A tryptophan on one of the target's helices is the landmark of this site, with leucines, a phenylalanine and several charged residues nearby. The target is a GFA family protein from Gammaproteobacteria, possibly a single domain of it, and the binder is a 91-residue minibinder. Every structure and binding verdict here is computed rather than measured.

Target sequence: MIETTKISATCACGALRLDIKGRPVVQLVCHCTDCRAFSGQPYTEAAFFQAAHCQIHGQTEAMTLNGGSGFPKIHHSCARCKTPLFVTVGALNGACAVPAYRLSPFQFKPQAHIWTREKLDTVSLPTDAPHSPDLPPKPLLDIMLGQFWSKGNE

Starting binder: SALEEFLRLAEQLFNTEDDKERRKLARQMNKIARNSGFSVKLEMYKSPRIGKFYAFVGITPPGGEMVAFVVEADTEEELDEALEDAIKILQ

Computed backbone of the complex, before any changes:
Amino acid sequence: MIETTKISATCACGALRLDIKGRPVVQLVCHCTDCRAFSGQPYTEAAFFQAAHCQIHGQTEAMTLNGGSGFPKIHHSCARCKTPLFVTVGALNGACAVPAYRLSPFQFKPQAHIWTREKLDTVSLPTDAPHSPDLPPKPLLDIMLGQFWSKGNE
Amino acid sequence: SALEEFLRLAEQLFNTEDDKERRKLARQMNKIARNSGFSVKLEMYKSPRIGKFYAFVGITPPGGEMVAFVVEADTEEELDEALEDAIKILQ
Repeated sequence: MIETTKISATCACGALRLDIKGRPVVQLVCHCTDCRAFSGQPYTEAAFFQAAHCQIHGQTEAMTLNGGSGFPKIHHSCARCKTPLFVTVGALNGACAVPAYRLSPFQFKPQAHIWTREKLDTVSLPTDAPHSPDLPPKPLLDIMLGQFWSKGNE
Repeated sequence: SALEEFLRLAEQLFNTEDDKERRKLARQMNKIARNSGFSVKLEMYKSPRIGKFYAFVGITPPGGEMVAFVVEADTEEELDEALEDAIKILQ
């Protein structure tokens, strides 16, 4: 089945836009301190997309962080207004992780909560959702690695 | 066949959360790959916050699709066995 969905993320000033075709590979709620610092949110609802499905329009200001996992992640903000917009993950063949509230049209459907060891005490985890103290739960992690490593141009 | 056994082990790996058993399955899959002409991709990472080691492993049968998985370990020595198997396959 071939299905094309057009989604975009845009910074506050409009100068930086990420255009995305297709559906996300995985959707996660990240509680790590790096995601909280980058987004200014108590946790980040993030959708992960194939690099080949993403097109960047405008200028980014980039900062590389390793985070808790140890894989380098490049955080991209608008060069003009400094809105943090997306993260690229080299270990996943350049996968684009985008905060769900930046995506339109989009309905976020979380598959797991990750890095819960760093969760704010004031945040409650749902009892019916998988969660992990660090990386995604192994079944999900293996599936997403397979998709990013073998299907990056689909 | 070697491919059928490889895929059976991959299914077991996807359903196994125990790190010790996952490493055992990964070693079995690497051995089949070595003996059957499969190609192997390996990336190793160390978490600076929790000290765990991760091996990202991708194994591609001839003319087939990659099967990828993650192995977690508490020590680099535990991961070196997977690298040694992959190096032998590549040589």

The binder lays three strands against the target, surrounding that tryptophan, Trp149, with its own Lys41, Glu43, Phe56 and Met66. Each mutant carries swaps in the binder and is compared with the reference, the best design so far.

What happens to binding when the binder carries Arg22→Thr and Phe56→Tyr? Prediction: it probably deteriorates sharply.

No reliable pose emerges. Binder Arg22 has no steady contact, whereas Phe56 rests against target Phe71, Ala91, Leu145 and Trp149. A hydroxyl may be unwelcome in that greasy patch, though neither swap is tested alone.

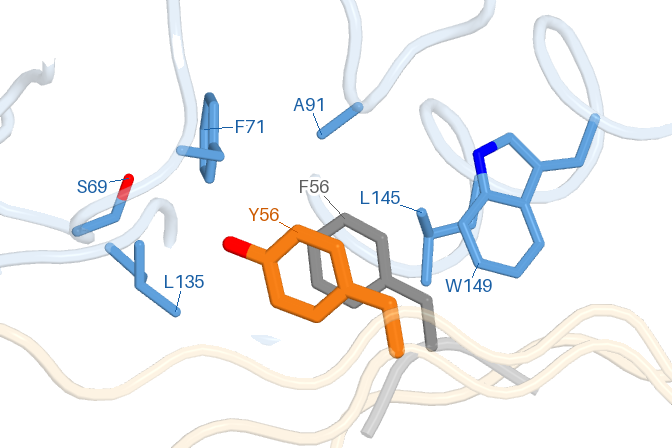
Phe56→Tyr near target Phe71, Leu145 and Trp149, with the old side chain gray, the new one orange and target residues blue. In every panel, a dashed line is a polar contact in that particular model; the text follows the consensus of the predictions, so the two can differ.

Does Lys46→His leave binding increased, decreased or unchanged? Prediction: decreased.

On the binder's first strand, lysine only grazes target Ser69 and Gly70, and histidine grazes Gly70 alone. Binder Arg49 also stops packing against target Glu118, but these small changes explain little.

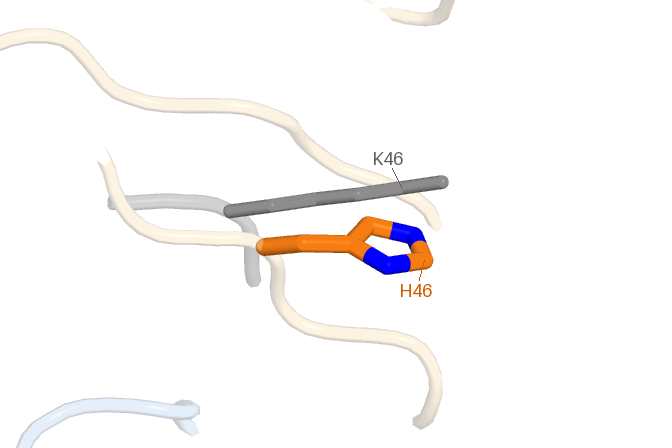
Lys46→His, with no target residue close enough to draw.

True or false: Phe38→Trp with Val70→Ala would favor binding? Prediction: true.

Binder loop position 38 makes no steady contact either way. On the third strand, Ala70 keeps valine's contact with target Leu141 and its backbone hydrogen bond to Asp142, adding another to Lys138. Binder Tyr54 gains a hydrogen bond to target Asp134. A smaller side chain may let the strand settle closer, though the credit is shared. Both swaps enter the reference.

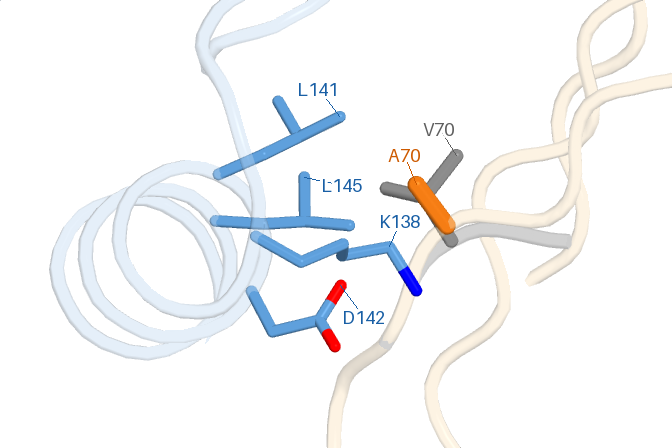
Val70→Ala beside target Lys138, Leu141 and Asp142.

Is the mutant with Ala68→Gln and Phe69→Tyr better, worse or a tie? Prediction: much worse.

The model cannot place it confidently. In the reference, binder Ala68 touches target Leu145, while Phe69 merely brushes Asp142 and Leu145. Both swaps add polar groups near that leucine, and either could be responsible.

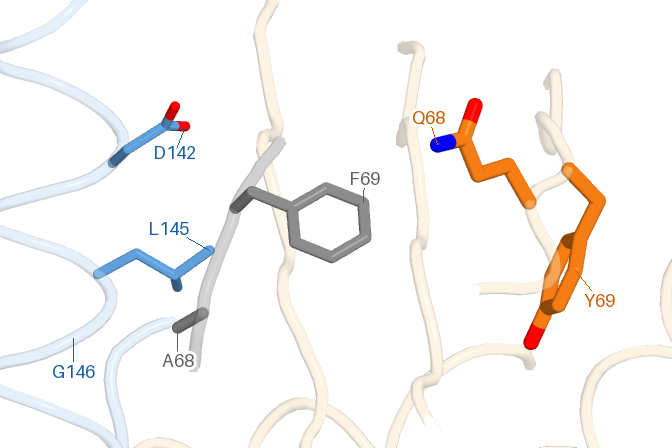
Ala68→Gln and Phe69→Tyr laid onto the reference pose, near target Asp142, Leu145 and Gly146.

How does binding respond to Ala70→Ser? Prediction: it probably deteriorates.

Serine keeps alanine's contacts and adds a hydrogen bond to target Asp142, but binder Tyr54 loses its hold on target Ser69 and Asp134. The new bond may not repay the cost of taking a hydroxyl out of water beside target Leu141.

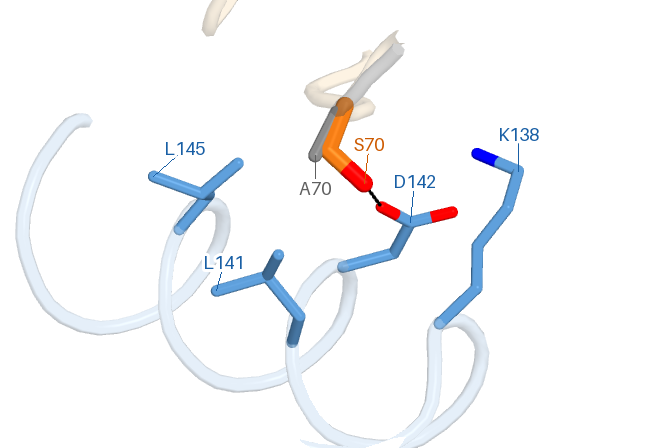
Ala70→Ser beside target Lys138, Leu141 and Asp142.

With Arg49→Tyr and Ala68→Arg, is binding increased, decreased or unchanged? Prediction: greatly decreased.

No dependable pose is found. The binder's loop residue Arg49 forms salt bridges with target Asp34 and Glu118, which tyrosine cannot replace. That loss is a plausible cause, but the bulky arginine arriving beside target Leu145 may contribute.

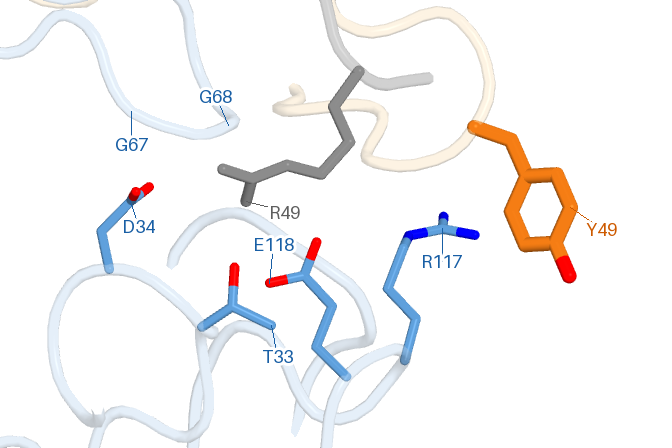
Arg49→Tyr laid onto the reference pose, near target Thr33, Asp34 and Glu118.

True or false: Ala68→Lys would favor binding? Prediction: true.

Lysine keeps the contact with target Leu145 and reaches Trp149, packing against it and hydrogen bonding to its backbone. A flexible carbon chain with a polar tip seems to suit this spot, even though binder Arg49 and Tyr45 give up some packing. This mutant becomes the reference.

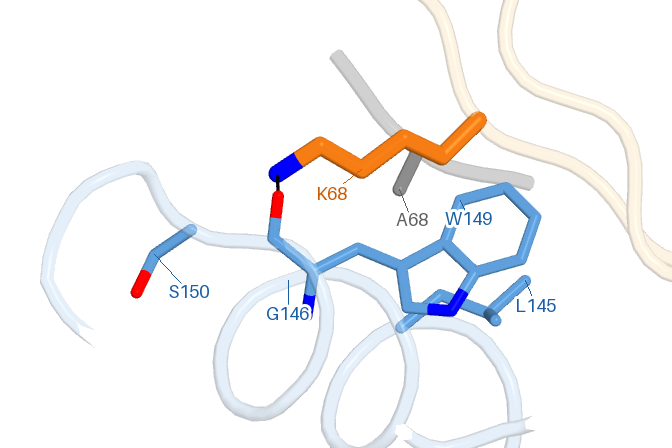
Ala68→Lys near target Leu145, Gly146 and Trp149.

Better, worse or tie for Asn30→Gly with Asn35→Glu? Prediction: a tie.

Both positions lie on the binder's second helix, without steady target contact before or after. Binder Phe14, Glu17 and Asp19 pick up target Asp142, Pro139 and Lys138, respectively, while binder Lys41 loses its hydrogen bond to target Asn93. Gains and losses may cancel, and the reference stays.

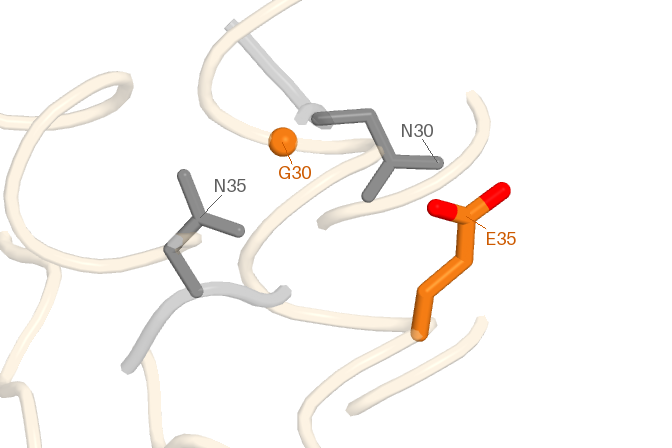
Asn30→Gly and Asn35→Glu, with the old binder laid onto the new pose and no target residue close enough to draw.

What happens to binding with Lys41→Arg and Lys46→Tyr? Prediction: it probably deteriorates sharply.

Arginine reproduces lysine's hydrogen bond to target Asn93 and its packing against Trp149, while Tyr46 only skims the target. Binder Lys68 loses its bond to the Trp149 backbone, which hardly accounts for so large a drop.

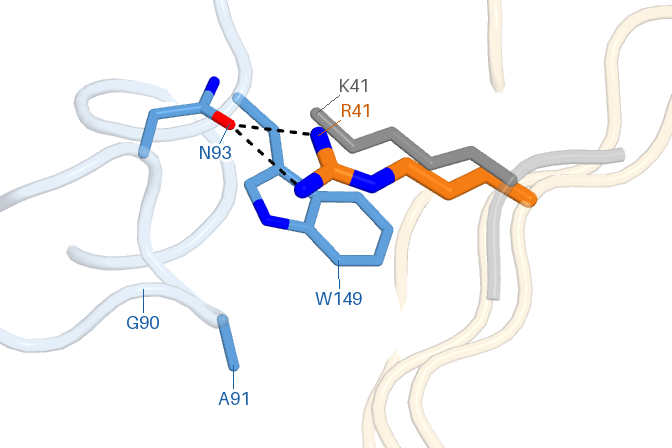
Lys41→Arg near target Ala91, Asn93 and Trp149.

Do Lys41→Glu and Tyr54→Glu leave binding increased, decreased or unchanged? Prediction: greatly decreased.

The mutant has no convincing pose. On the binder's second strand, Tyr54 touches target Ser69, Phe71, Trp115 and Leu135 and hydrogen bonds to Asp134. Glutamate would remove the ring and put negative charge near that aspartate. The simultaneous charge reversal beside target Trp149 may also matter.

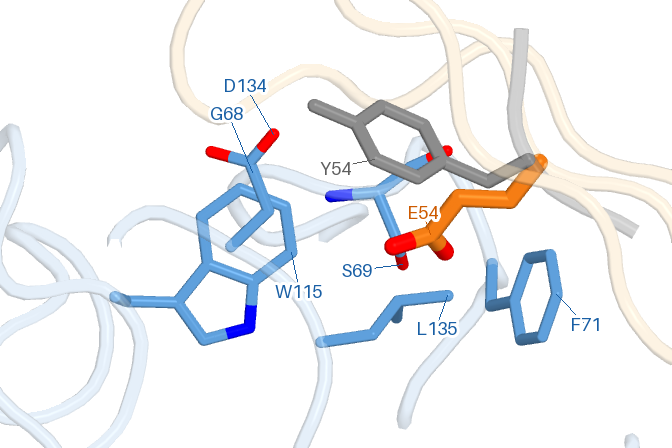
Tyr54→Glu laid onto the reference pose, among target Phe71, Trp115, Asp134 and Leu135.

True or false: Phe14→Ser with Lys41→Arg would favor binding? Prediction: false; it would disfavor binding.

Binder Arg41 again retains target Asn93 and Trp149. Position 14, on the binder's first helix, has no steady target contact with either side chain. Losing its ring might unsettle the binder's own packing, but the contacts offer no clear explanation.

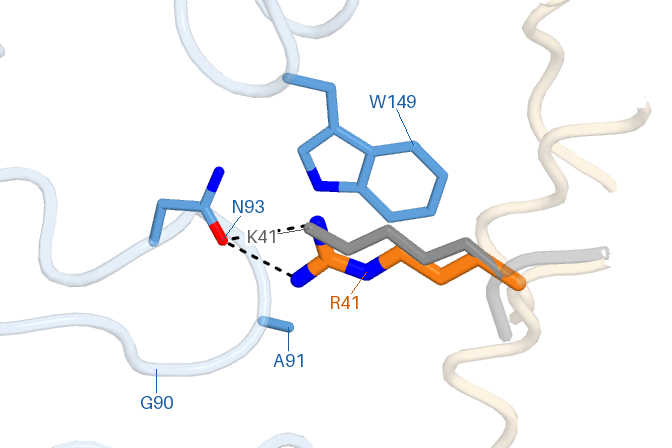
Lys41→Arg beside target Asn93 and Trp149.

Is the mutant with Glu43→Tyr and Lys52→His better, worse or a tie? Prediction: much worse.

Binder Tyr43 keeps glutamate's contacts with target Ala91 and Trp149 and adds a hydrogen bond to the Gly90 backbone. His52, however, loses lysine's salt bridge to target Asp134 and makes no steady contact. The lost charge pair may outweigh the gain, though the swaps are not separated.

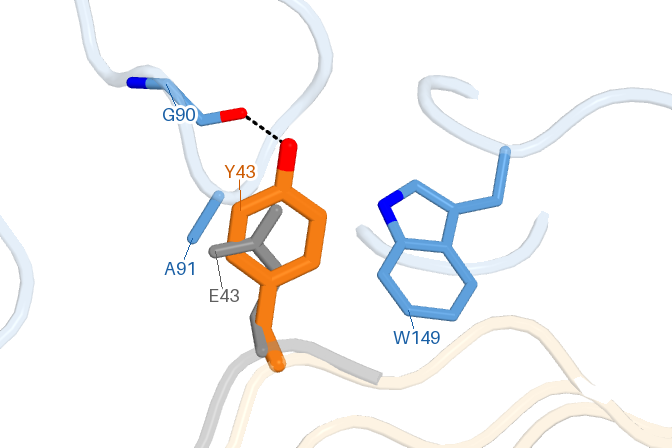
Glu43→Tyr near target Gly90, Ala91 and Trp149.

What does Lys41→Arg alone do to binding? Prediction: it probably stays level.

Both long, positive side chains hydrogen bond to target Asn93 and lie against Trp149, so the reference stays. This suggests that Lys46→Tyr and Phe14→Ser drove the earlier losses in their respective pairs.

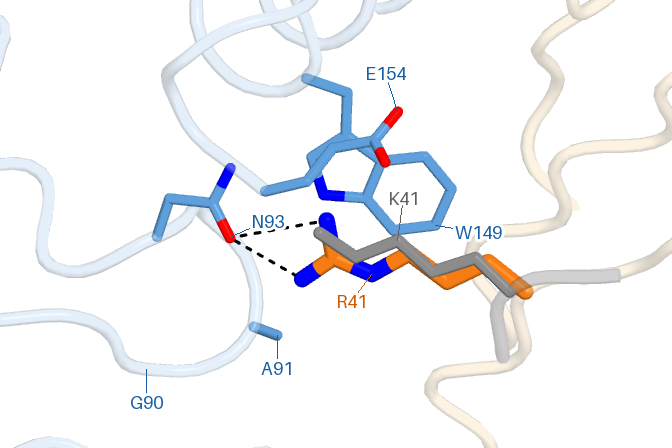
Lys41→Arg with target Asn93, Trp149 and Glu154.

With Phe56→Trp and Ala70→Leu, is binding increased, decreased or unchanged? Prediction: greatly decreased.

Binder Trp56 keeps most of phenylalanine's partners but loses target Leu92 and Leu141. Leu70 presses against Leu141, which alanine only grazes in this reference, and binder Lys41 loses its bond to target Asn93. Two enlarged side chains may overfill the space between the proteins.

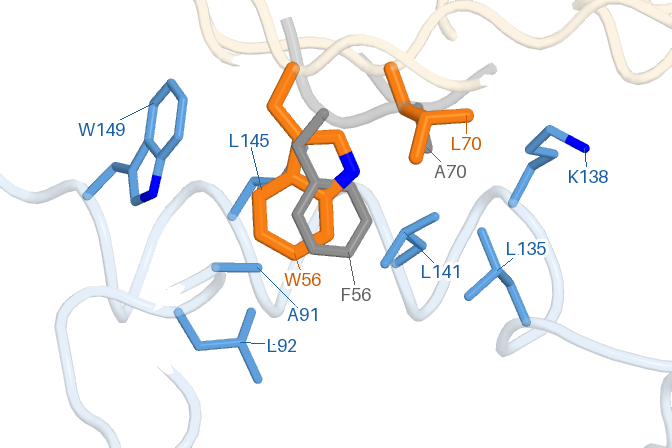
Phe56→Trp and Ala70→Leu among target Leu92, Leu141, Leu145 and Trp149.

True or false: Tyr45→Glu with Tyr54→Phe would favor binding? Prediction: false; it would strongly disfavor binding.

Binder Glu45 still touches target Gly70 and Phe71 but loses Pro72, and it brings charge to a largely nonpolar surface. Phe54, lacking the hydroxyl, loses the hydrogen bond to target Asp134 and the contact with Trp115. Either change could be costly.

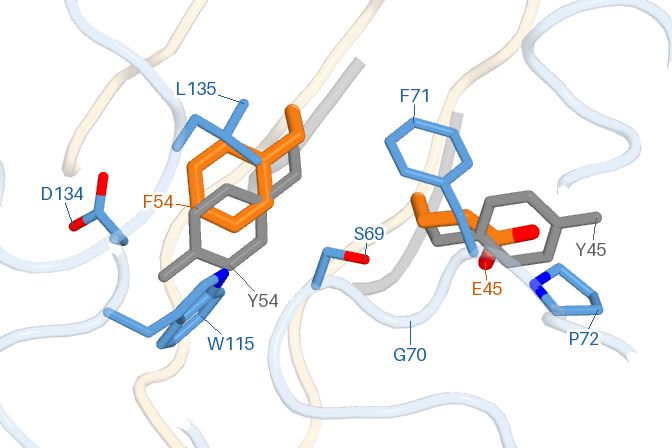
Tyr45→Glu and Tyr54→Phe near target Phe71, Pro72, Trp115 and Asp134.

Better, worse or tie for Asn30→Gly with Lys68→Ala? Prediction: much better.

Binder Ala68 gives up target Trp149 and keeps Leu145, while Gly30 makes no steady contact. The pose shifts, bringing binder Phe14, Glu17 and Asp19 against target Asp142, Pro139 and Lys138. Those contacts also appear in mutants that bring no predicted gain, so they cannot be the whole explanation. Only Gly30 distinguishes this design from the earlier Ala68 reference, which points to an indirect benefit from glycine in that setting. Both swaps are kept.

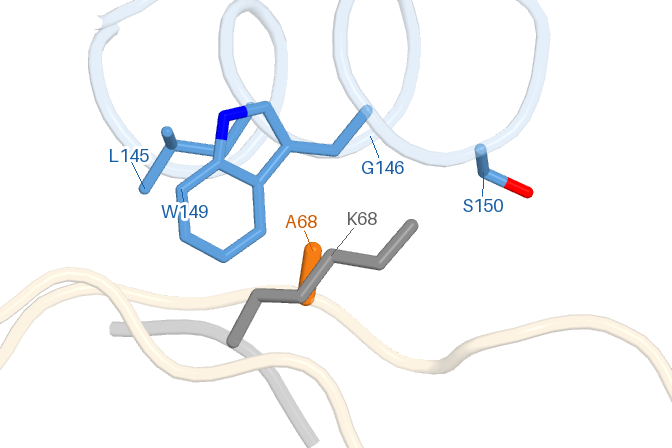
Lys68→Ala near target Leu145, Gly146 and Trp149.

This mutant is the best overall, with a confidently modelled interface and far better predicted binding than the start. Its net swaps are Asn30→Gly, Phe38→Trp and Val70→Ala.

Final binder: SALEEFLRLAEQLFNTEDDKERRKLARQMGKIARNSGWSVKLEMYKSPRIGKFYAFVGITPPGGEMVAFAVEADTEEELDEALEDAIKILQ

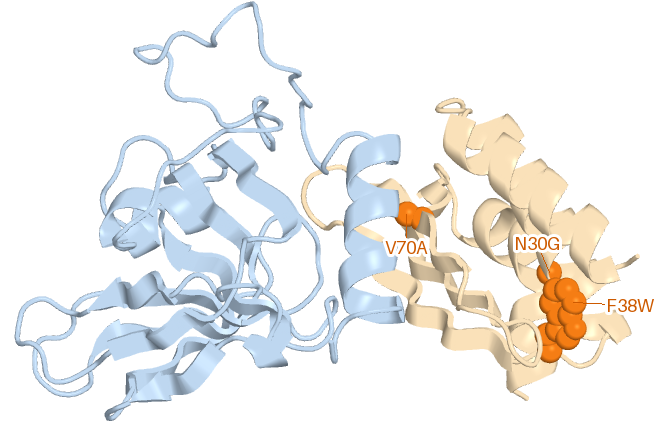
The final complex, with the target pale blue, the binder pale orange and side chains that differ from the start as orange spheres.

For this target, the predictions favor a nonpolar center with polar contacts around it, although many preferences rest on paired swaps. Binder Phe56 covers target Phe71, Leu141, Leu145 and Trp149, flanked by tyrosines at binder positions 45 and 54. Alanine suits binder position 70, where the backbone bonds to target Asp142. Position 68 accepts lysine, but alanine accompanied by Gly30 fares best.

Around the rim, the predictions favor binder Arg49 facing target Asp34 and Glu118, Lys52 near target Asp134, and either lysine or arginine at binder position 41 against target Asn93 and Trp149. They argue against enlarging binder positions 56 and 70 together, putting serine at 14 or 70, introducing glutamate at 45 or 54, and replacing Lys46 with a ring.